The target was a DUF4102 domain-containing protein from Gammaproteobacteria.

Target sequence: MSGTYTLKADPLKHRDEDTGYRIGWKYKYKFERGALDGEMTYGEARKKAAELQAKEPEKVFFPEIIRE

Starting nanobody, numbered sequentially along the chain: EVQLVESGGGLVQPGGSLRLSCAASGFPFDVYSMSWVRQAPGKGLEWIGRITYSGTTDYNPSLKSLVTISRDNSKNTLYLQMNSLRAEDTATYYCARDGGTIGGSRDPLKRLDYWGQGTTVTVSS

The predicted pose of the binder on its target:
């Protein structure tokens, strides 16, 4: 009897290959937020957000799920 | 630092064509949408259109037949092709970085966070 299954990814964790993400942003010291255009994987959004964070320190960049 | 430098403006006759360029530096050009905006002498800003990082375009409906926006991500350059130019197309043309969707606003000009100095186009016989 086989009771072994491949473990599912934790549903609260984001995998780099998960689709449907964009790069969100907010200003650190100003009441304003937004998101860049486009759709990408979580991994792409994470890497590009880190690049942006290094170049634009007045904002915070982060992956976010596209909702709509 | 974010820099946007427009070029290619000048004097052109009615019915003529012109291609403007915008050289971008200081930011990851390949993840930003970009826009062109113009301002005729004594007039307000008029949004021309936008191109996403992947090449999808969205145009001001009143200008759609006259313009084509393109980009070359390998050269960090944005382009505006204008055809069949008329005297009313005389304006300063700006490229601008599009910061993306901003909550609560649908004004395409309010999405723009960095602007070039502009290049002047004069259409005159």

All structures and effects described here were computed predictions, and binding was never measured.

## Candidate 1: R97T

When R97T was assessed, the binder was predicted to underperform the baseline, at this point the starting design. The change replaced a long, positively charged side chain in CDR3 with a short, neutral one. Neither version could be placed reliably on the target, so no particular contact explained the decline. Arg97 stayed.

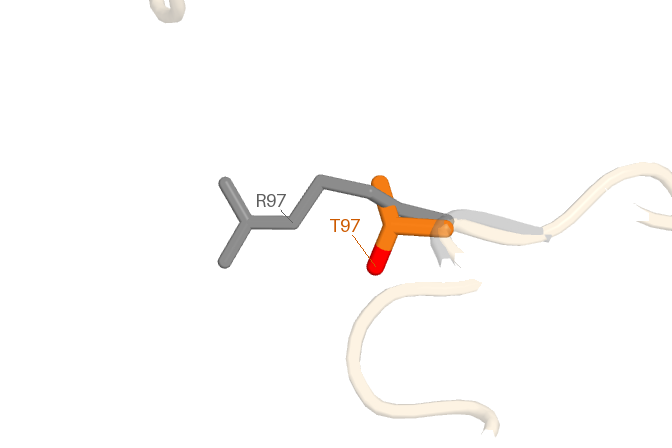
R97T, with the old binder laid onto the new pose, the old side chain gray and the new one orange; target residues, blue in the close-ups, were too distant to draw here. Here and below, any dashes link polar atoms that lie close in one sampled model; only those that persist from model to model count as bonds in the text.

## Candidate 2: G99A

With G99A in place, the modelled binder appeared to match the baseline. Alanine added a methyl group to CDR3 and would be expected to restrict its backbone, but the binding position remained uncertain. The change was not carried forward.

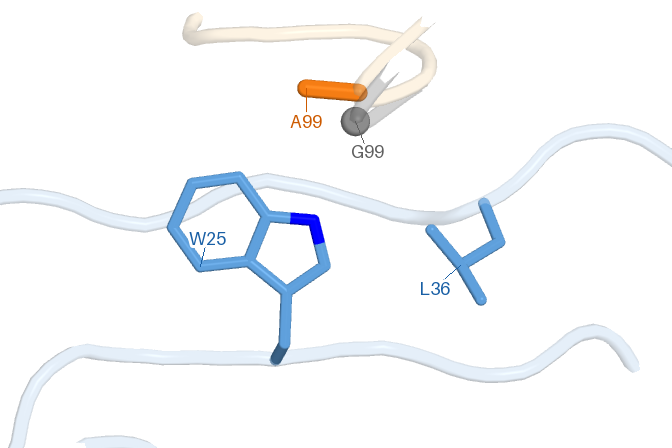
G99A, with target Trp25 and Leu36.

## Candidate 3: Y32T

The next candidate, Y32T, was a predicted regression from the baseline. Threonine kept a hydroxyl at this CDR1 position but gave up the ring and reach of tyrosine. Either might have mattered, although neither complex was defined well enough to tell. Tyr32 was retained.

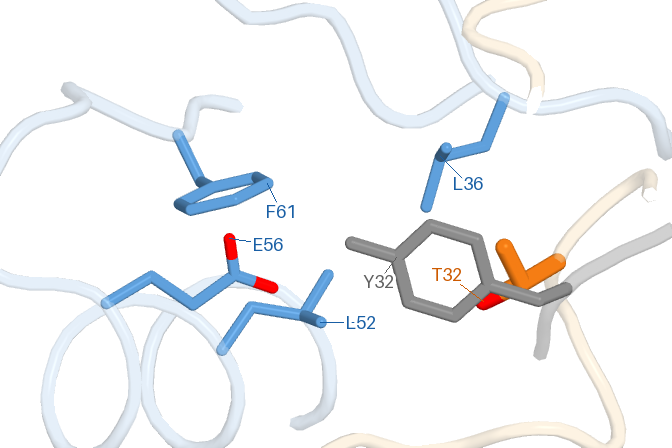
Y32T, with target Leu36, Leu52, Glu56 and Phe61.

## Candidate 4: G99Y+G103Y

Relative to the baseline, G99Y+G103Y seemed to disfavor complex formation in the prediction. Two flexible CDR3 glycines became bulky aromatics, and the binder still had no dependable placement. The decline could not be assigned to either change alone, and both were dropped.

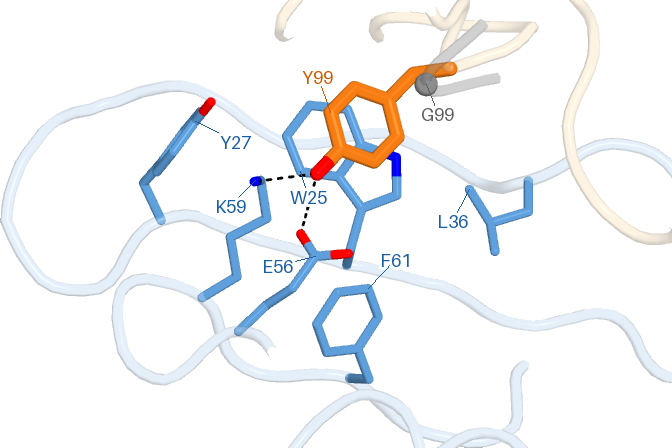
G99Y, with target Trp25, Tyr27, Leu36, Glu56, Lys59 and Phe61.

## Candidate 5: Y53F+I102V

Introducing Y53F+I102V gave no appreciable shift in predicted binding. Both were conservative trims, removing a hydroxyl in CDR2 and a methyl group in CDR3. With the complex uncertain before and after, there were no contacts to compare, and the starting design remained the baseline.

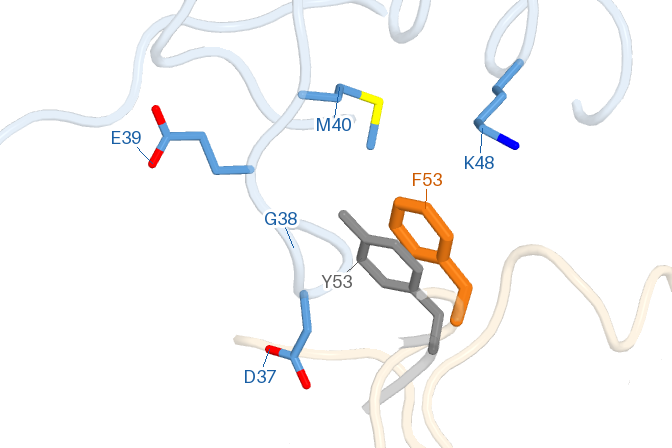
Y53F, with target Asp37, Gly38, Glu39, Met40 and Lys48.

## Candidate 6: G99L

On assessment of G99L, the binder was predicted to outperform the baseline. A credible binding arrangement emerged, in which Leu99 of CDR3 rested against target Trp25 and hydrogen-bonded to it through its own backbone. Glycine could in principle make that bond too, so the gain plausibly came from covering the indole ring with a nonpolar side chain, which alanine may have been too short to do. G99L entered the baseline.

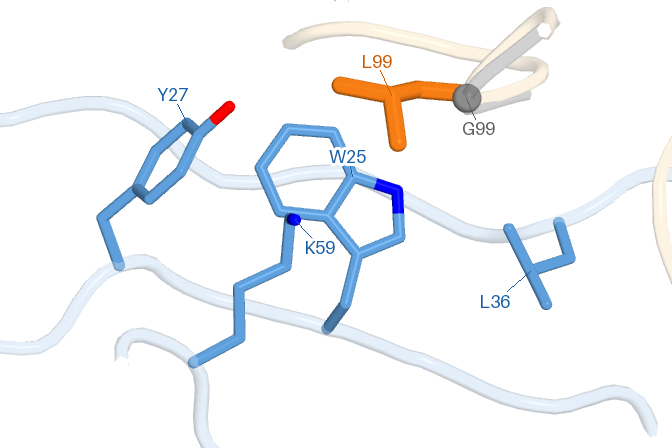
G99L, with target Trp25, Tyr27, Leu36 and Lys59.

## Candidate 7: V31I

Carrying V31I, the binder appeared to equal the baseline in predicted binding. Both valine and isoleucine at this CDR1 position lay against target Lys48 and Leu52, so the extra carbon reached no new partner. The neighbouring binder Asp30 lost its salt bridge to target Lys48, with no evident net cost. Val31 stayed.

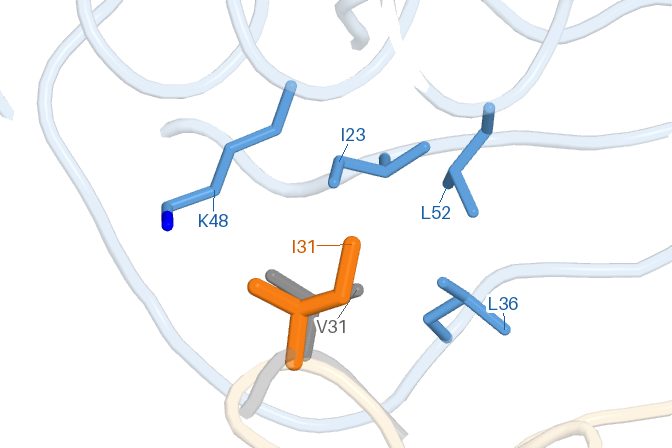
V31I, with target Ile23, Leu36, Lys48 and Leu52.

## Candidate 8: L99Y

L99Y was a computed step back from the baseline. Where Leu99 had supplied packing and a backbone hydrogen bond at target Trp25, the tyrosine version no longer settled convincingly on the target. Read alongside glycine and alanine, this suggested a preference for a medium-sized aliphatic side chain, with tyrosine perhaps too large, rigid or polar. Leu99 was kept.

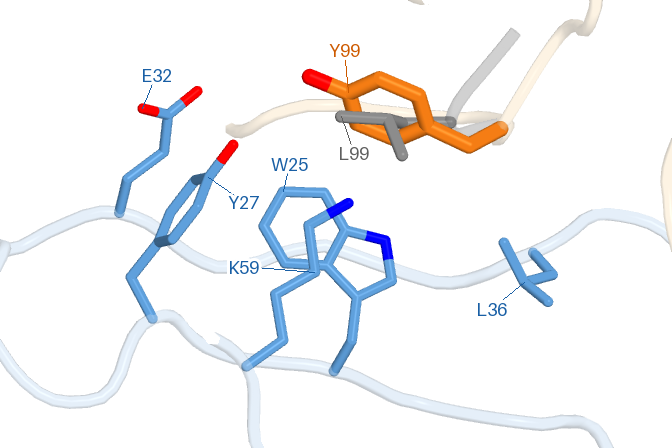
L99Y, with target Trp25, Tyr27, Glu32, Leu36 and Lys59.

## Candidate 9: P28I

Compared with the baseline, P28I was predicted to favor complex formation strongly. Pro28 in CDR1 had touched Glu51 and Leu52 on a target helix; Ile28 kept both and also reached Lys55, a turn further along. Glutamate and lysine have nonpolar stems beneath their charged tips, and isoleucine probably covered these more fully, though removing proline may also have relaxed the loop. The gain came despite losing the salt bridge from binder Asp30 to target Lys48. P28I joined G99L in the baseline.

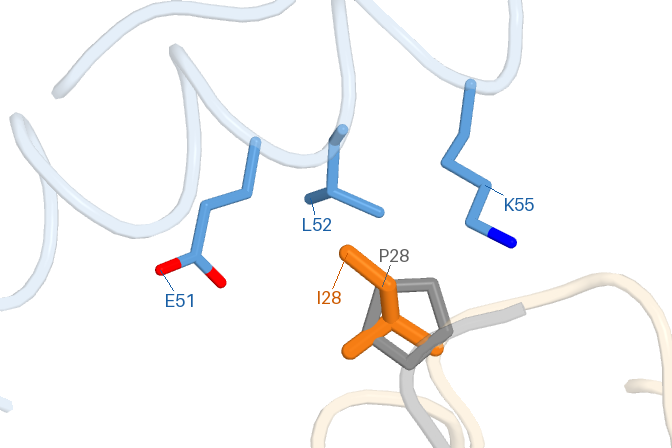
P28I, with target Glu51, Leu52 and Lys55.

## Candidate 10: Y32R

Introducing Y32R brought a steep decline in predicted binding. Binder Tyr32 had nestled against target Leu36, Leu52 and Glu56 while hydrogen-bonding to Glu56; with arginine, the binder could no longer be placed reliably. Arginine might seem a natural partner for glutamate, but it was probably a poor substitute for an aromatic ring beside leucines. Threonine had lacked that ring too. Tyr32 remained.

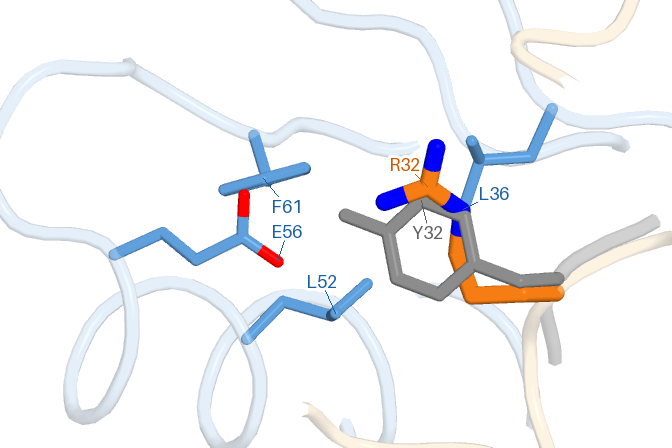
Y32R, with target Leu36, Leu52, Glu56 and Phe61.

## Candidate 11: R106S

When R106S was assessed, the modelled binder performed like the baseline. Neither arginine nor serine at this CDR3 position made a persistent contact with the target, which likely explained why so large a difference in size and charge mattered so little. The change was not adopted.

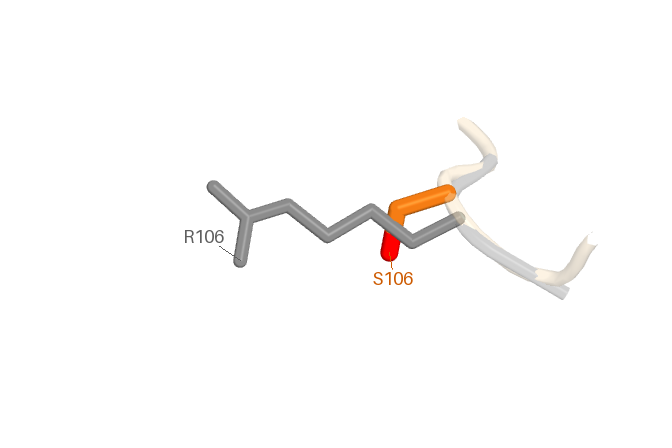
R106S, with no target residue near enough to be drawn.

## Candidate 12: T101S

With T101S in place, predicted binding appeared level with the baseline. Thr101 in CDR3 had hydrogen-bonded to the backbone of target Ala35 through both its backbone and its side chain. Serine kept only the backbone pairing, and binder Tyr53 also lost its hydrogen bond to the backbone of target Glu39. Both lost bonds therefore seemed dispensable, but without a gain Thr101 stayed.

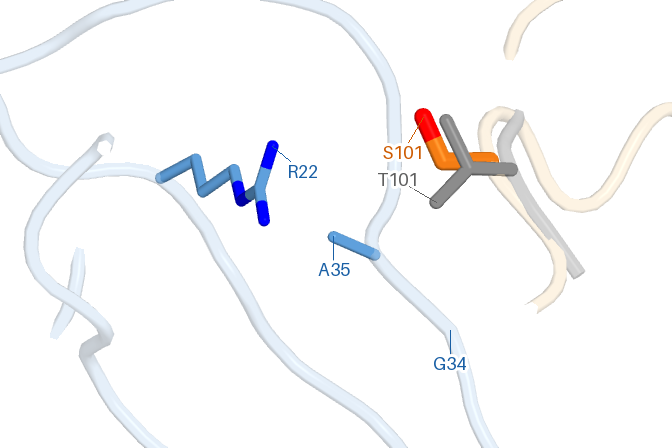
T101S, with target Arg22, Gly34 and Ala35.

## Candidate 13: Y53N+I102V

The pair Y53N+I102V was a predicted improvement on the baseline. In CDR2, Tyr53 had leaned on target Gly38 and bonded to the backbone of Glu39, whereas Asn53 only grazed target Asp37 and Gly38. In CDR3, Val102 preserved isoleucine's packing against target Trp25 and Glu32.

These contacts did not explain the gain. I102V had appeared in a neutral pair before, but with another partner and on another baseline, so neither change could take the credit alone. Both were carried forward.

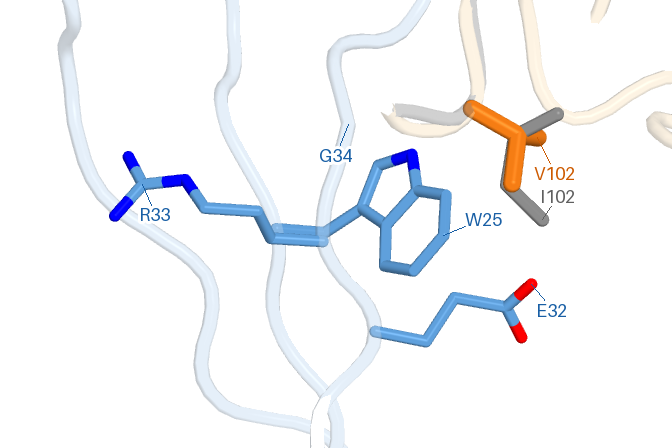
I102V, with target Trp25, Glu32, Arg33 and Gly34.

## Candidate 14: R50G

Relative to the baseline, R50G seemed to disfavor the modelled complex severely. Arg50 in CDR2 had formed a salt bridge with target Asp37, while glycine made no lasting contact. The effects spread to CDR3: Thr101 traded its backbone pairing with target Ala35 for hydrogen bonds to Asp37, and Val102 left target Trp25 and Glu32. Binder Val31 picked up target Leu36, but the new contacts did not compensate. The salt bridge may thus have helped hold the wider interface in register, and Arg50 was retained.

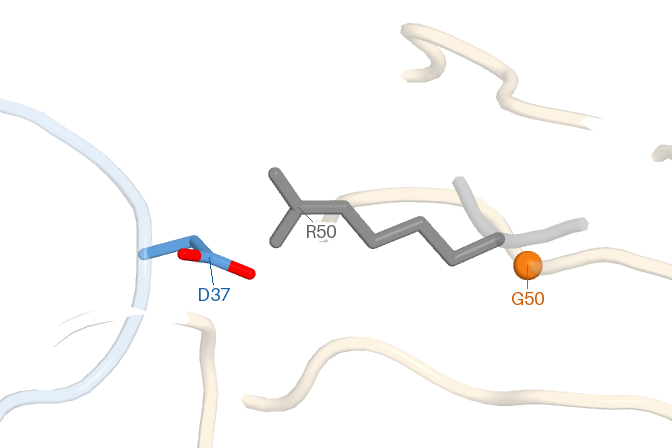
R50G, with target Asp37.

## Candidate 15: T101Y

Introducing T101Y produced no clear shift in computed binding. Tyrosine lost threonine's side-chain hydrogen bond to target Ala35 and lay against target Gly34, while the backbone pairing with Ala35 persisted. Threonine, serine and tyrosine thus fared alike, suggesting that this position worked mainly through its backbone. The baseline was unchanged.

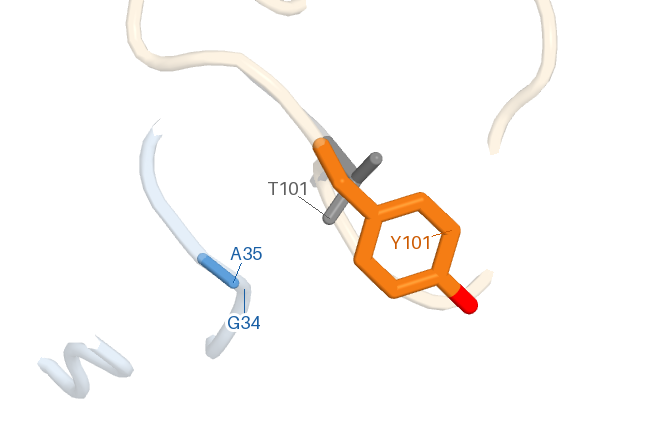
T101Y, with target Gly34 and Ala35.

## Candidate 16: R97K

On assessment of R97K, the binder was predicted to fall short of the baseline. Like arginine, lysine formed a salt bridge with target Glu56 and sat near the positive charge of target Lys59. However, binder Asp113 now lay close to target Glu56, a potentially repulsive pairing. Arginine's broad guanidinium group may have organized this charged cluster better than lysine could, a reading also consistent with the decline for threonine. Arg97 stayed.

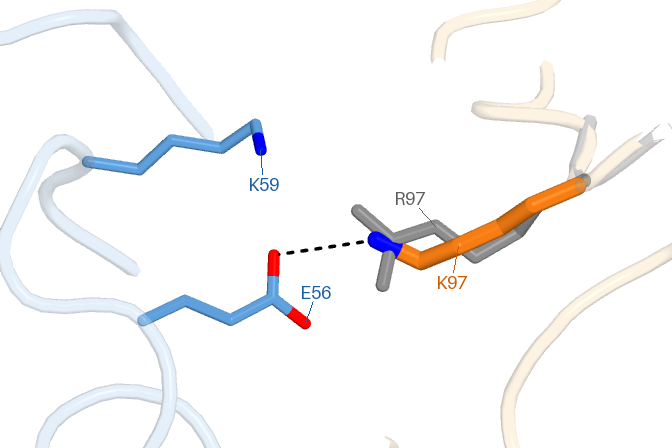
R97K, with target Glu56 and Lys59.

## The resulting design

The best design carried P28I+Y53N+G99L+I102V. It was predicted to bind far better than the starting nanobody, with moderate confidence in the modelled interface.

Final sequence: EVQLVESGGGLVQPGGSLRLSCAASGFIFDVYSMSWVRQAPGKGLEWIGRITNSGTTDYNPSLKSLVTISRDNSKNTLYLQMNSLRAEDTATYYCARDLGTVGGSRDPLKRLDYWGQGTTVTVSS

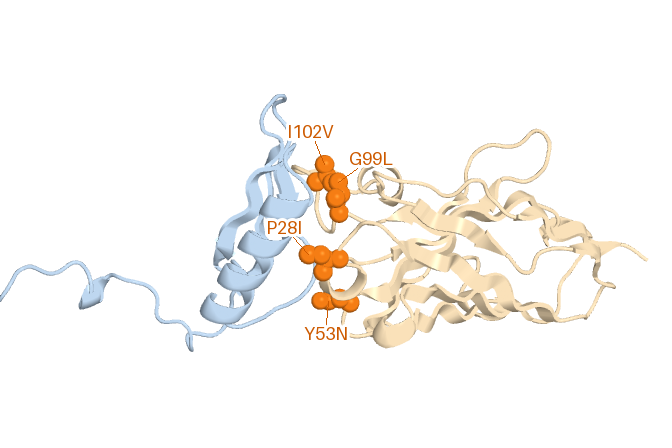
The whole final complex, with the target pale blue, the binder pale orange and the side chains changed by P28I+Y53N+G99L+I102V as orange spheres.

## What the predictions favored

Along the target helix, the predictions favored nonpolar side chains in CDR1: isoleucine at 28 against target Glu51, Leu52 and Lys55, and valine or isoleucine at 31 against target Lys48 and Leu52. Position 32 did best with tyrosine, which combined packing against target Leu36 and Leu52 with a hydrogen bond to Glu56.

Along the target strands, they favored medium-sized aliphatic residues, binder Leu99 and Val102, around target Trp25. Binder residues 101 and 103 paired backbone to backbone with target Ala35 and Arg33, respectively. The side chains at 101 and 106 tolerated the changes tried, while Asn53 was supported only together with Val102.

Among charged contacts, they favored binder Arg50 at target Asp37, which binder Ser33 and Thr52 also contacted, and binder Arg97 at target Glu56, alongside a salt bridge from binder Asp113 to target Lys59. The changes to avoid, by these predictions, were stripping the side chain from Arg50, replacing Arg97 even with lysine, exchanging the ring of Tyr32 for a small or charged group, and enlarging Leu99 to tyrosine.